A phenylalanine on a β-strand sits at the centre of this site on ThiS, a bacterial thiamine biosynthesis protein. The binder is a nanobody. All structures and effects on binding described here come from computation, not from experiment.

Target: MNRVNFKIYINGKEFIIKENTTLTQLIEKLDLGKKSFALAVNSEVIKKENFESFIILPHSKIEIISAVGGG

Starting nanobody: QVQLQQSGGGLVQAGGSLRLSCAASGRTFSTAAMGWFRQAPGKEREFVGGIRWSSGSTTYADSVRGRFTISRDDAKATVYLQMNSLKPEDTAVYYCATTQYLDRTLEDGRDNIWGQGTQVTVSS

Here is the predicted structure of the unmutated complex.
Amino acid sequence: MNRVNFKIYINGKEFIIKENTTLTQLIEKLDLGKKSFALAVNSEVIKKENFESFIILPHSKIEIISAVGGG
Amino acid sequence: QVQLQQSGGGLVQAGGSLRLSCAASGRTFSTAAMGWFRQAPGKEREFVGGIRWSSGSTTYADSVRGRFTISRDDAKATVYLQMNSLKPEDTAVYYCATTQYLDRTLEDGRDNIWGQGTQVTVSS
């Protein structure tokens, strides 16, 4: 059974994800779960304590902000 | 949309080496994974190897493990396939592929974006 897929943007790059994806799940798919970062959705910073309850919507613009970028 | 431009390929003697290149372009370019498939005459297209964008993790088919290496240059949005110790059995059209789906593997093949293909011929 396939869920609906939709487009999002991460740091200006286009990706496709399944509906009902939380920010926690996104961070896991990006292998960022053990890294330090800040995250904004549509220019609003989301605290990590709210990631599990945050359902990503179609065409969301996600910015992942790190004081020390990965290499 | 994302477009893939392949380069490299050609004729080489058994035991030799070749490097294939695949450059992605597009204003909002991104890939969840990029990699290579190949199709020999009369056979089905088969997965050769791939690399995931986020982790840099690579995967190879058993038939090429230890001989082929995938690398990337993120600044150029380019993936390379270094083919060493080439055998006549490696003769095929090689296709670069990419997917934008974070939840899929490249091997699935559905909704992959494909390059134009390049011929690799290994003579004995």

Residues are numbered sequentially along each chain, not by an antibody scheme. That phenylalanine is the target's Phe15, on a strand running from Lys13 to Lys18. The site also takes in a helix carrying Lys29 and Leu30, followed by Asp31 in a loop. Each variant is built on the baseline, the best design so far, and every mutation is in the binder.

## Variant 1: position 30

Serine 30 to glycine removes a CDR1 side chain. The serine rests against the target's Lys13 and Phe15 and hydrogen-bonds to the Glu14 backbone. In this variant, the binder's predicted hold on the target is much stronger.

Gly30 pairs backbone to backbone with Glu14. The binder's Thr28 and Gln100 also gain bonds to the Glu14 backbone, and its Arg27 backbone bonds to Lys13. Losing the side chain probably lets CDR1 settle closer to the strand. Gly30 joins the baseline.

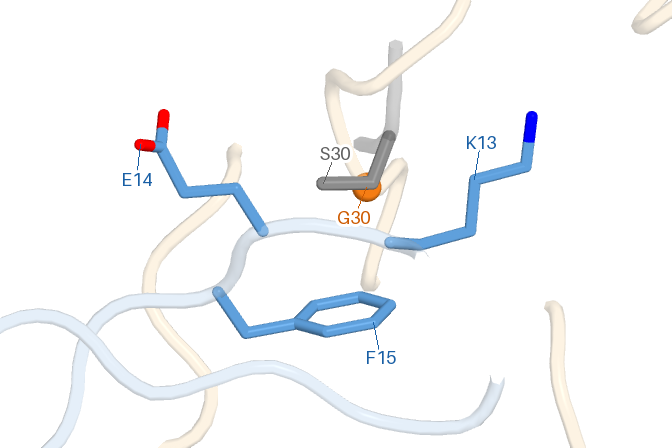
Serine 30 to glycine beside the target's Lys13, Glu14 and Phe15, with the old side chain gray, the new orange and target residues blue. The close-ups each come from a single predicted structure, whose polar contacts are dashed; some don't hold up in repeat predictions, and the text doesn't count them.

## Variant 2: positions 31, 52 and 54

This variant combines threonine 31 to tryptophan, arginine 52 to tryptophan and serine 54 to leucine. Thr31 grazes the target's Phe15, while in CDR2, Arg52 and Ser54 bond to the backbones of its Lys29 and Leu30. In a word, the prediction is worse, and by a wide margin.

No reliable binding pose emerges. Added bulk and lost hydrogen bonds are both plausible causes, but the mutations cannot be separated.

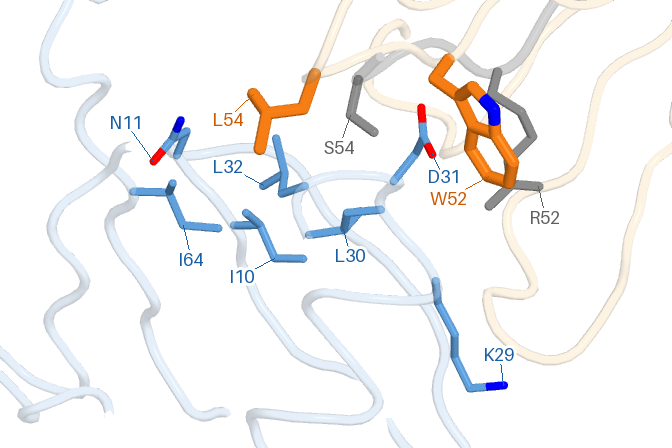
Serine 54 to leucine and arginine 52 to tryptophan near the target's Lys29, Leu30 and Asp31.

## Variant 3: position 102

Leucine 102 to methionine alters a CDR3 residue that nestles among the target's Phe15, Ile17, Lys29 and Leu30 and pairs with the Ile16 backbone. The model says this greatly weakens the interface.

The variant cannot be placed with confidence, so no contacts explain the drop. Methionine is hydrophobic too, but more flexible, which may be costly in this baseline.

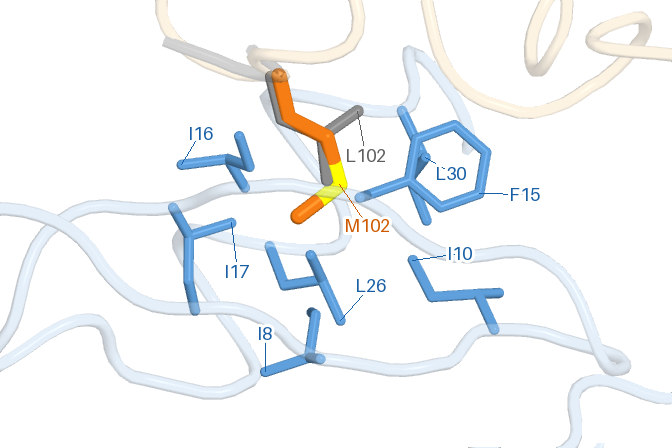
Leucine 102 to methionine, overlaid on the baseline's pose, among the target's Phe15, Ile17 and Leu30.

## Variant 4: position 52

Arginine 52 to serine shortens the side chain that bonds to the backbone of the target's Lys29. The binder's predicted hold is far weaker.

The model finds no convincing pose. Serine is uncharged and probably too short to reach the end of the helix, where exposed carbonyls suit a positive group.

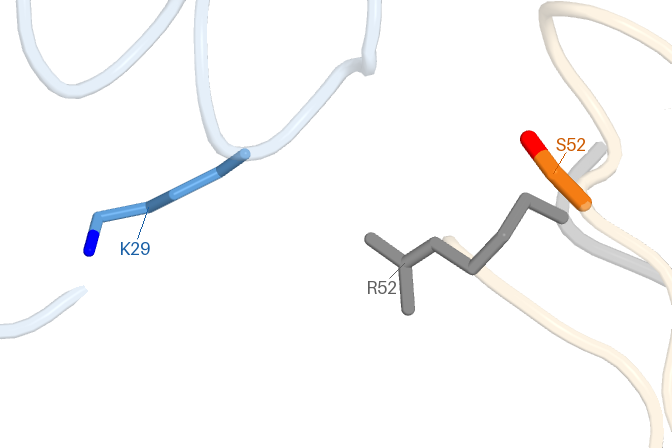
Arginine 52 to serine, overlaid on the baseline's pose, with the target's Lys29.

## Variant 5: positions 28, 30 and 101

The mutations are threonine 28 to asparagine, glycine 30 to asparagine and tyrosine 101 to leucine. Thr28 and Gly30 pair with the target's Glu14 backbone, and Tyr101 lies against its Asn5 and Ile16. The computed verdict is much worse.

The complex has no dependable arrangement. A side chain at position 30 may push CDR1 off the strand, though either other mutation could contribute.

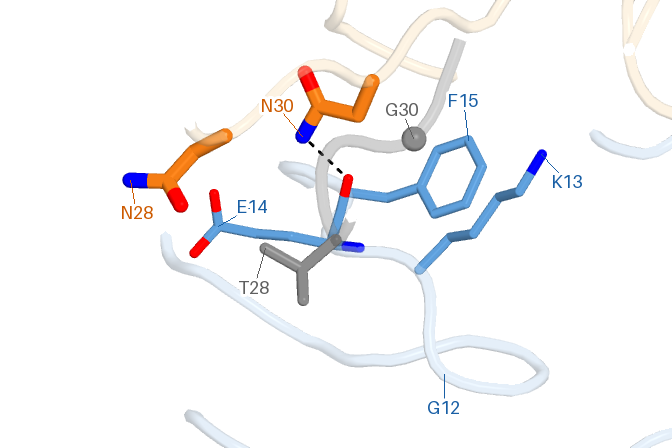
Glycine 30 to asparagine and threonine 28 to asparagine along the target's Gly12 to Phe15.

## Variant 6: position 28

Threonine 28 to serine trims a methyl group from a residue whose backbone bonds to the target's Glu14. The model says the interface is about as strong as before.

Ser28 keeps the bond, which needs no particular side chain, and the binder's Trp53 gains contact with the target's Phe15 and Leu30. The baseline retains threonine.

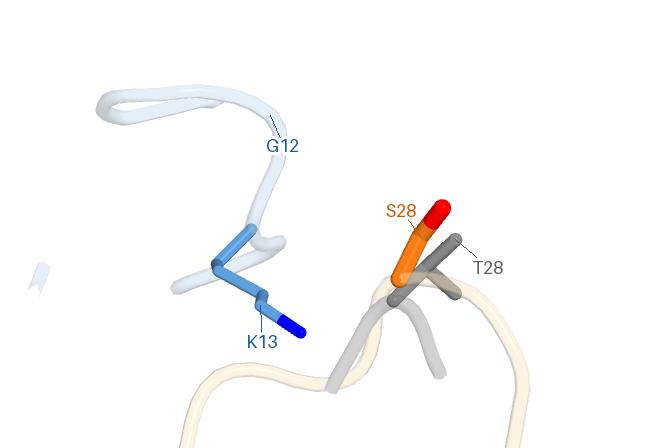
Threonine 28 to serine beside the target's Gly12 and Lys13.

## Variant 7: positions 30, 54 and 102

Here glycine 30 to asparagine accompanies serine 54 to phenylalanine and leucine 102 to phenylalanine. The original residues touch the target's Glu14, its Leu30 and the hydrophobic patch around Phe15, respectively. Predicted binding is far weaker.

No trustworthy pose results. All three replacements are larger, so crowding is a reasonable guess, without singling out one.

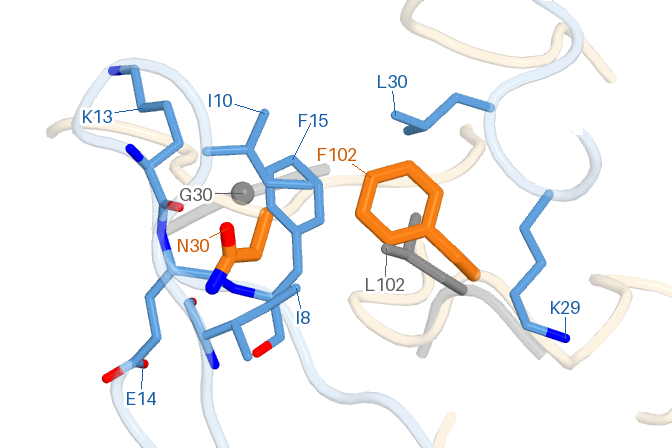
Leucine 102 to phenylalanine and glycine 30 to asparagine, overlaid on the baseline's pose, near the target's Glu14, Phe15 and Leu30.

## Variant 8: position 102

Leucine 102 to isoleucine moves the branch point of the side chain lying between the target's strand and helix. In a word, the prediction is neutral.

Ile102 preserves leucine's contacts and also reaches the target's Leu26. The patch seems to accept either shape, and leucine stays.

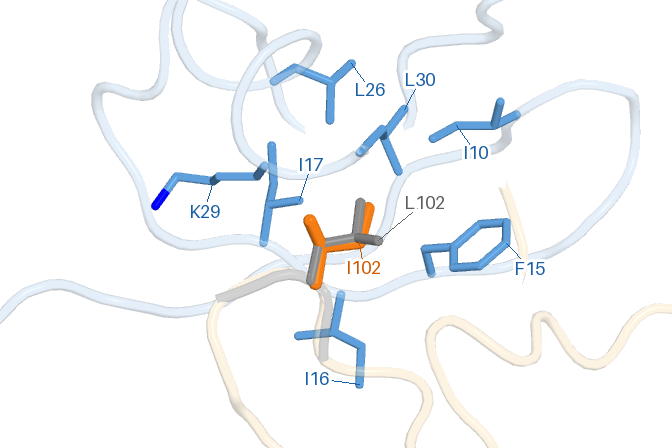
Leucine 102 to isoleucine among the target's Phe15, Ile17, Leu26 and Leu30.

## Variant 9: position 100

Glutamine 100 to asparagine shortens a CDR3 amide by one carbon. The glutamine bonds to the target's Glu14 and its backbone, and both leans on Ile16 and pairs with its backbone. The model says this strengthens the interface.

Asn100 keeps the bonds to both backbones but now lies against Phe15, and the binder's Arg52 gains a salt bridge with the target's Asp31. The shorter amide may fit the strand more snugly. Asn100 is carried forward.

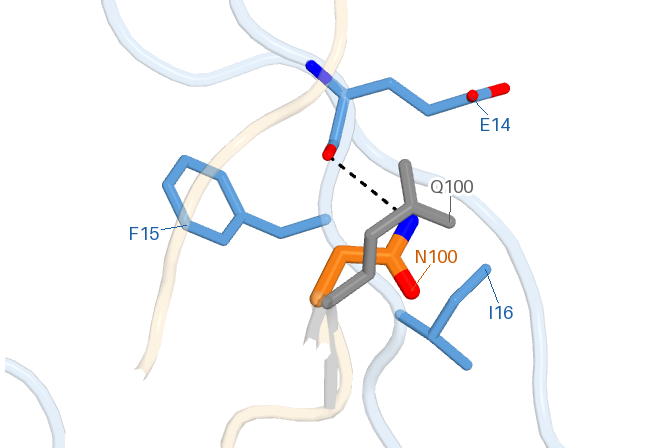
Glutamine 100 to asparagine against the target's Glu14, Phe15 and Ile16.

## Variant 10: position 102

Leucine 102 to methionine returns, now alongside Asn100. The leucine still touches the target's Phe15, Ile17, Lys29 and Leu30. The binder's predicted hold is essentially unchanged.

Met102 retains those contacts and adds Leu26, while the binder's Arg52 and Ser55 lose their bonds to the target's Asp31. Only position 100 differs from variant 3, so tolerance for methionine apparently depends on that neighbour. Leucine remains.

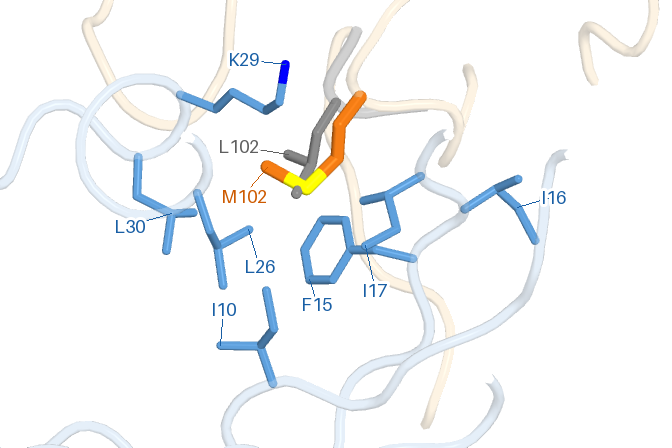
Leucine 102 to methionine among the target's Phe15, Ile17, Leu26 and Leu30.

## Variant 11: positions 30, 31 and 101

This variant has glycine 30 to arginine, threonine 31 to arginine and tyrosine 101 to glutamate. The old residues pair with the target's Glu14, brush Phe15, and cover Asn5 and Ile16, respectively. The prediction comes out much worse.

The model settles on no clear pose. Arginines may crowd the strand or repel the target's Lys13, and glutamate is probably a poor partner for Ile16.

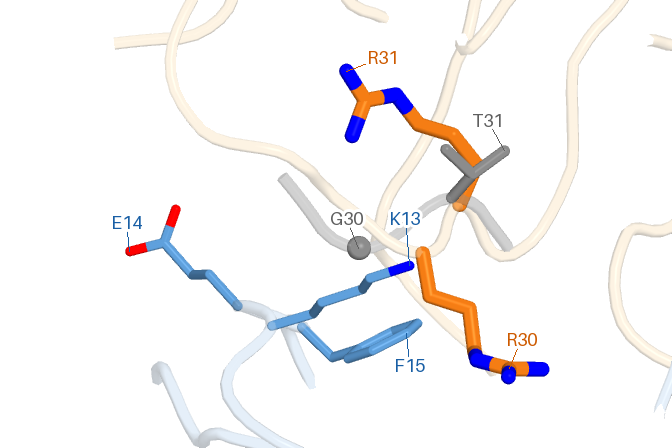
Glycine 30 to arginine and threonine 31 to arginine beside the target's Lys13, Glu14 and Phe15.

## Variant 12: positions 31, 100 and 101

Threonine 31 to aspartate comes with asparagine 100 to aspartate and tyrosine 101 to threonine. Thr31 skims the target's Phe15, Asn100 bonds to the Glu14 and Ile16 backbones, and Tyr101 touches Asn5 and Ile16. The model says these sharply weaken the interface.

The pose is uncertain. Aspartate lacks asparagine's side-chain hydrogen-bond donor and may be repelled by Glu14, but no mutation is isolated.

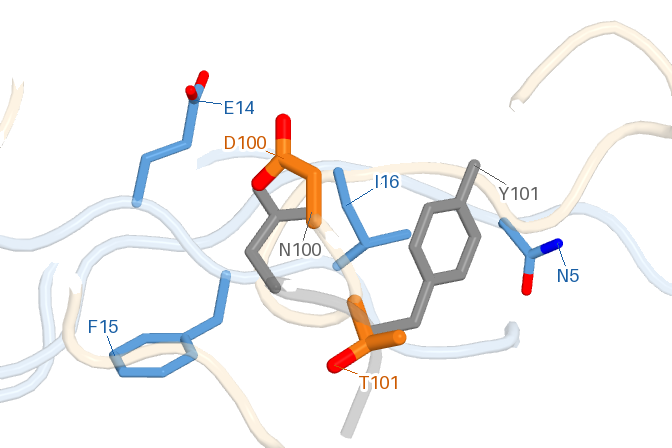
Tyrosine 101 to threonine and asparagine 100 to aspartate, overlaid on the baseline's pose, near the target's Asn5, Glu14 and Ile16.

## Variant 13: positions 30, 31 and 100

Glycine 30 to serine and asparagine 100 to glutamine restore two starting residues, together with threonine 31 to asparagine. Gly30 and Asn100 bond to the target's Glu14 backbone, and Thr31 only just meets Phe15. The predicted hold is much weaker.

Ser30 presses on Glu14, Gln100 leaves Phe15, and Asn31 makes no lasting contact. The binder's Asp103 trades its bond to the target's Lys18 backbone for a salt bridge. Arg27 and Thr28 lose the bonds they gained in variant 1, consistent with serine holding CDR1 away from the strand.

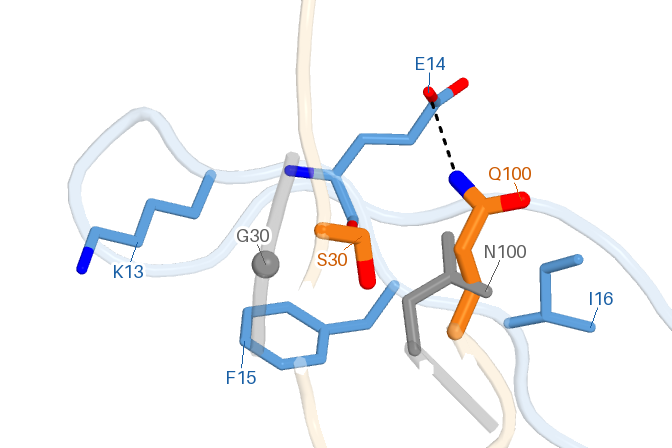
Asparagine 100 to glutamine and glycine 30 to serine along the target's Lys13 to Ile16.

## Variant 14: position 29

Phenylalanine 29 to glutamine replaces a CDR1 ring that hardly meets the target's Lys13 and Glu14. In a word, the prediction is neutral.

Gln29 is just as peripheral, which likely explains the tolerance despite a few lost contacts elsewhere. The mutation is not kept.

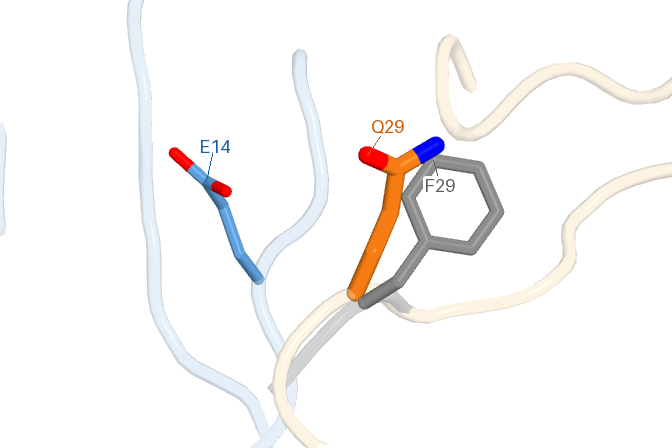
Phenylalanine 29 to glutamine near the target's Glu14.

## Variant 15: positions 28, 31 and 52

The mutations are threonine 28 to methionine, threonine 31 to isoleucine and arginine 52 to lysine. Thr28 pairs with the target's Glu14, Thr31 grazes Phe15, and Arg52 forms a salt bridge with Asp31. The model says they strengthen the interface.

Met28 keeps the backbone bond and reaches the target's Tyr9, while Ile31 remains marginal. Lys52 keeps the salt bridge and bonds to the Lys29 backbone, although the binder's Ser54 and Ser55 lose hydrogen bonds. Extra hydrophobic contact and a well-placed charge could each help. All three enter the baseline.

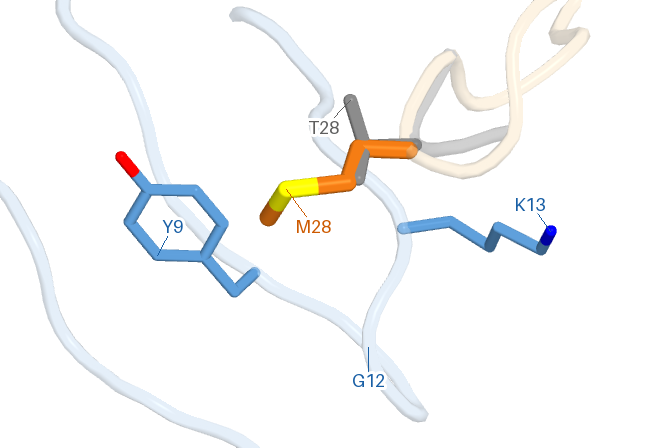
Threonine 28 to methionine near the target's Tyr9, Gly12 and Lys13.

## Variant 16: position 30

Glycine 30 to leucine adds a branched side chain where CDR1 pairs with the target's Glu14 backbone. The binder's predicted hold is far weaker.

No credible pose remains. This single mutation supports the inference that the close approach to the strand leaves little room for a side chain.

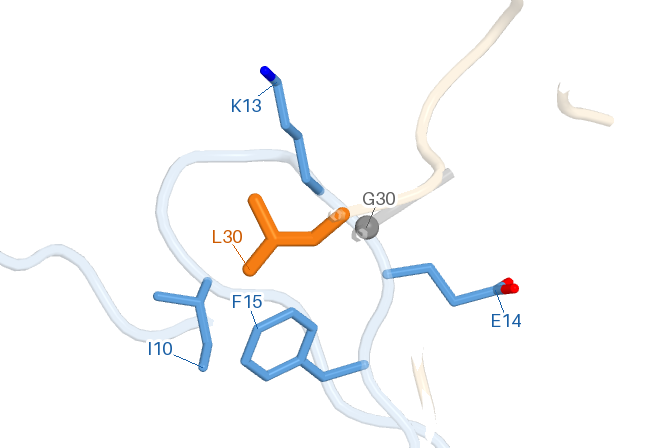
Glycine 30 to leucine beside the target's Ile10, Lys13, Glu14 and Phe15.

## What the predictions favor

The best design is variant 15, with Met28, Gly30, Ile31, Lys52 and Asn100. Its modelled interface is confident, and its predicted binding far exceeds that of the starting nanobody.

Final nanobody: QVQLQQSGGGLVQAGGSLRLSCAASGRMFGIAAMGWFRQAPGKEREFVGGIKWSSGSTTYADSVRGRFTISRDDAKATVYLQMNSLKPEDTAVYYCATTNYLDRTLEDGRDNIWGQGTQVTVSS

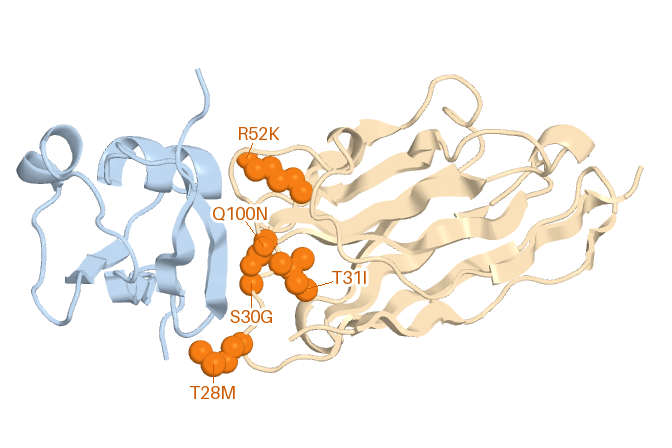
The final complex, with the target pale blue, the binder pale orange and side chains that differ from the start as orange spheres.

The predictions favor a binder that lies close along the target's strand, pairing with the Glu14 backbone through positions 28 and 30 and with Ile16 through 100 and 102. Position 30 does best as glycine, and position 100 as asparagine. The patch around the target's Phe15, Ile17 and Leu30 suits an aliphatic residue at 102: leucine or isoleucine, with methionine tolerated only alongside Asn100.

At the end of the target's helix, the model prefers a long, positive side chain at 52, reaching the Lys29 backbone and Asp31. The binder's Asp103, never varied, supplies a salt bridge to Lys29. Tyr101 is worth keeping, although it was only replaced in combinations. Positions 28 and 29 are more forgiving. The main things to avoid are a side chain at 30, a short neutral residue at 52, and several bulky or charged additions at once.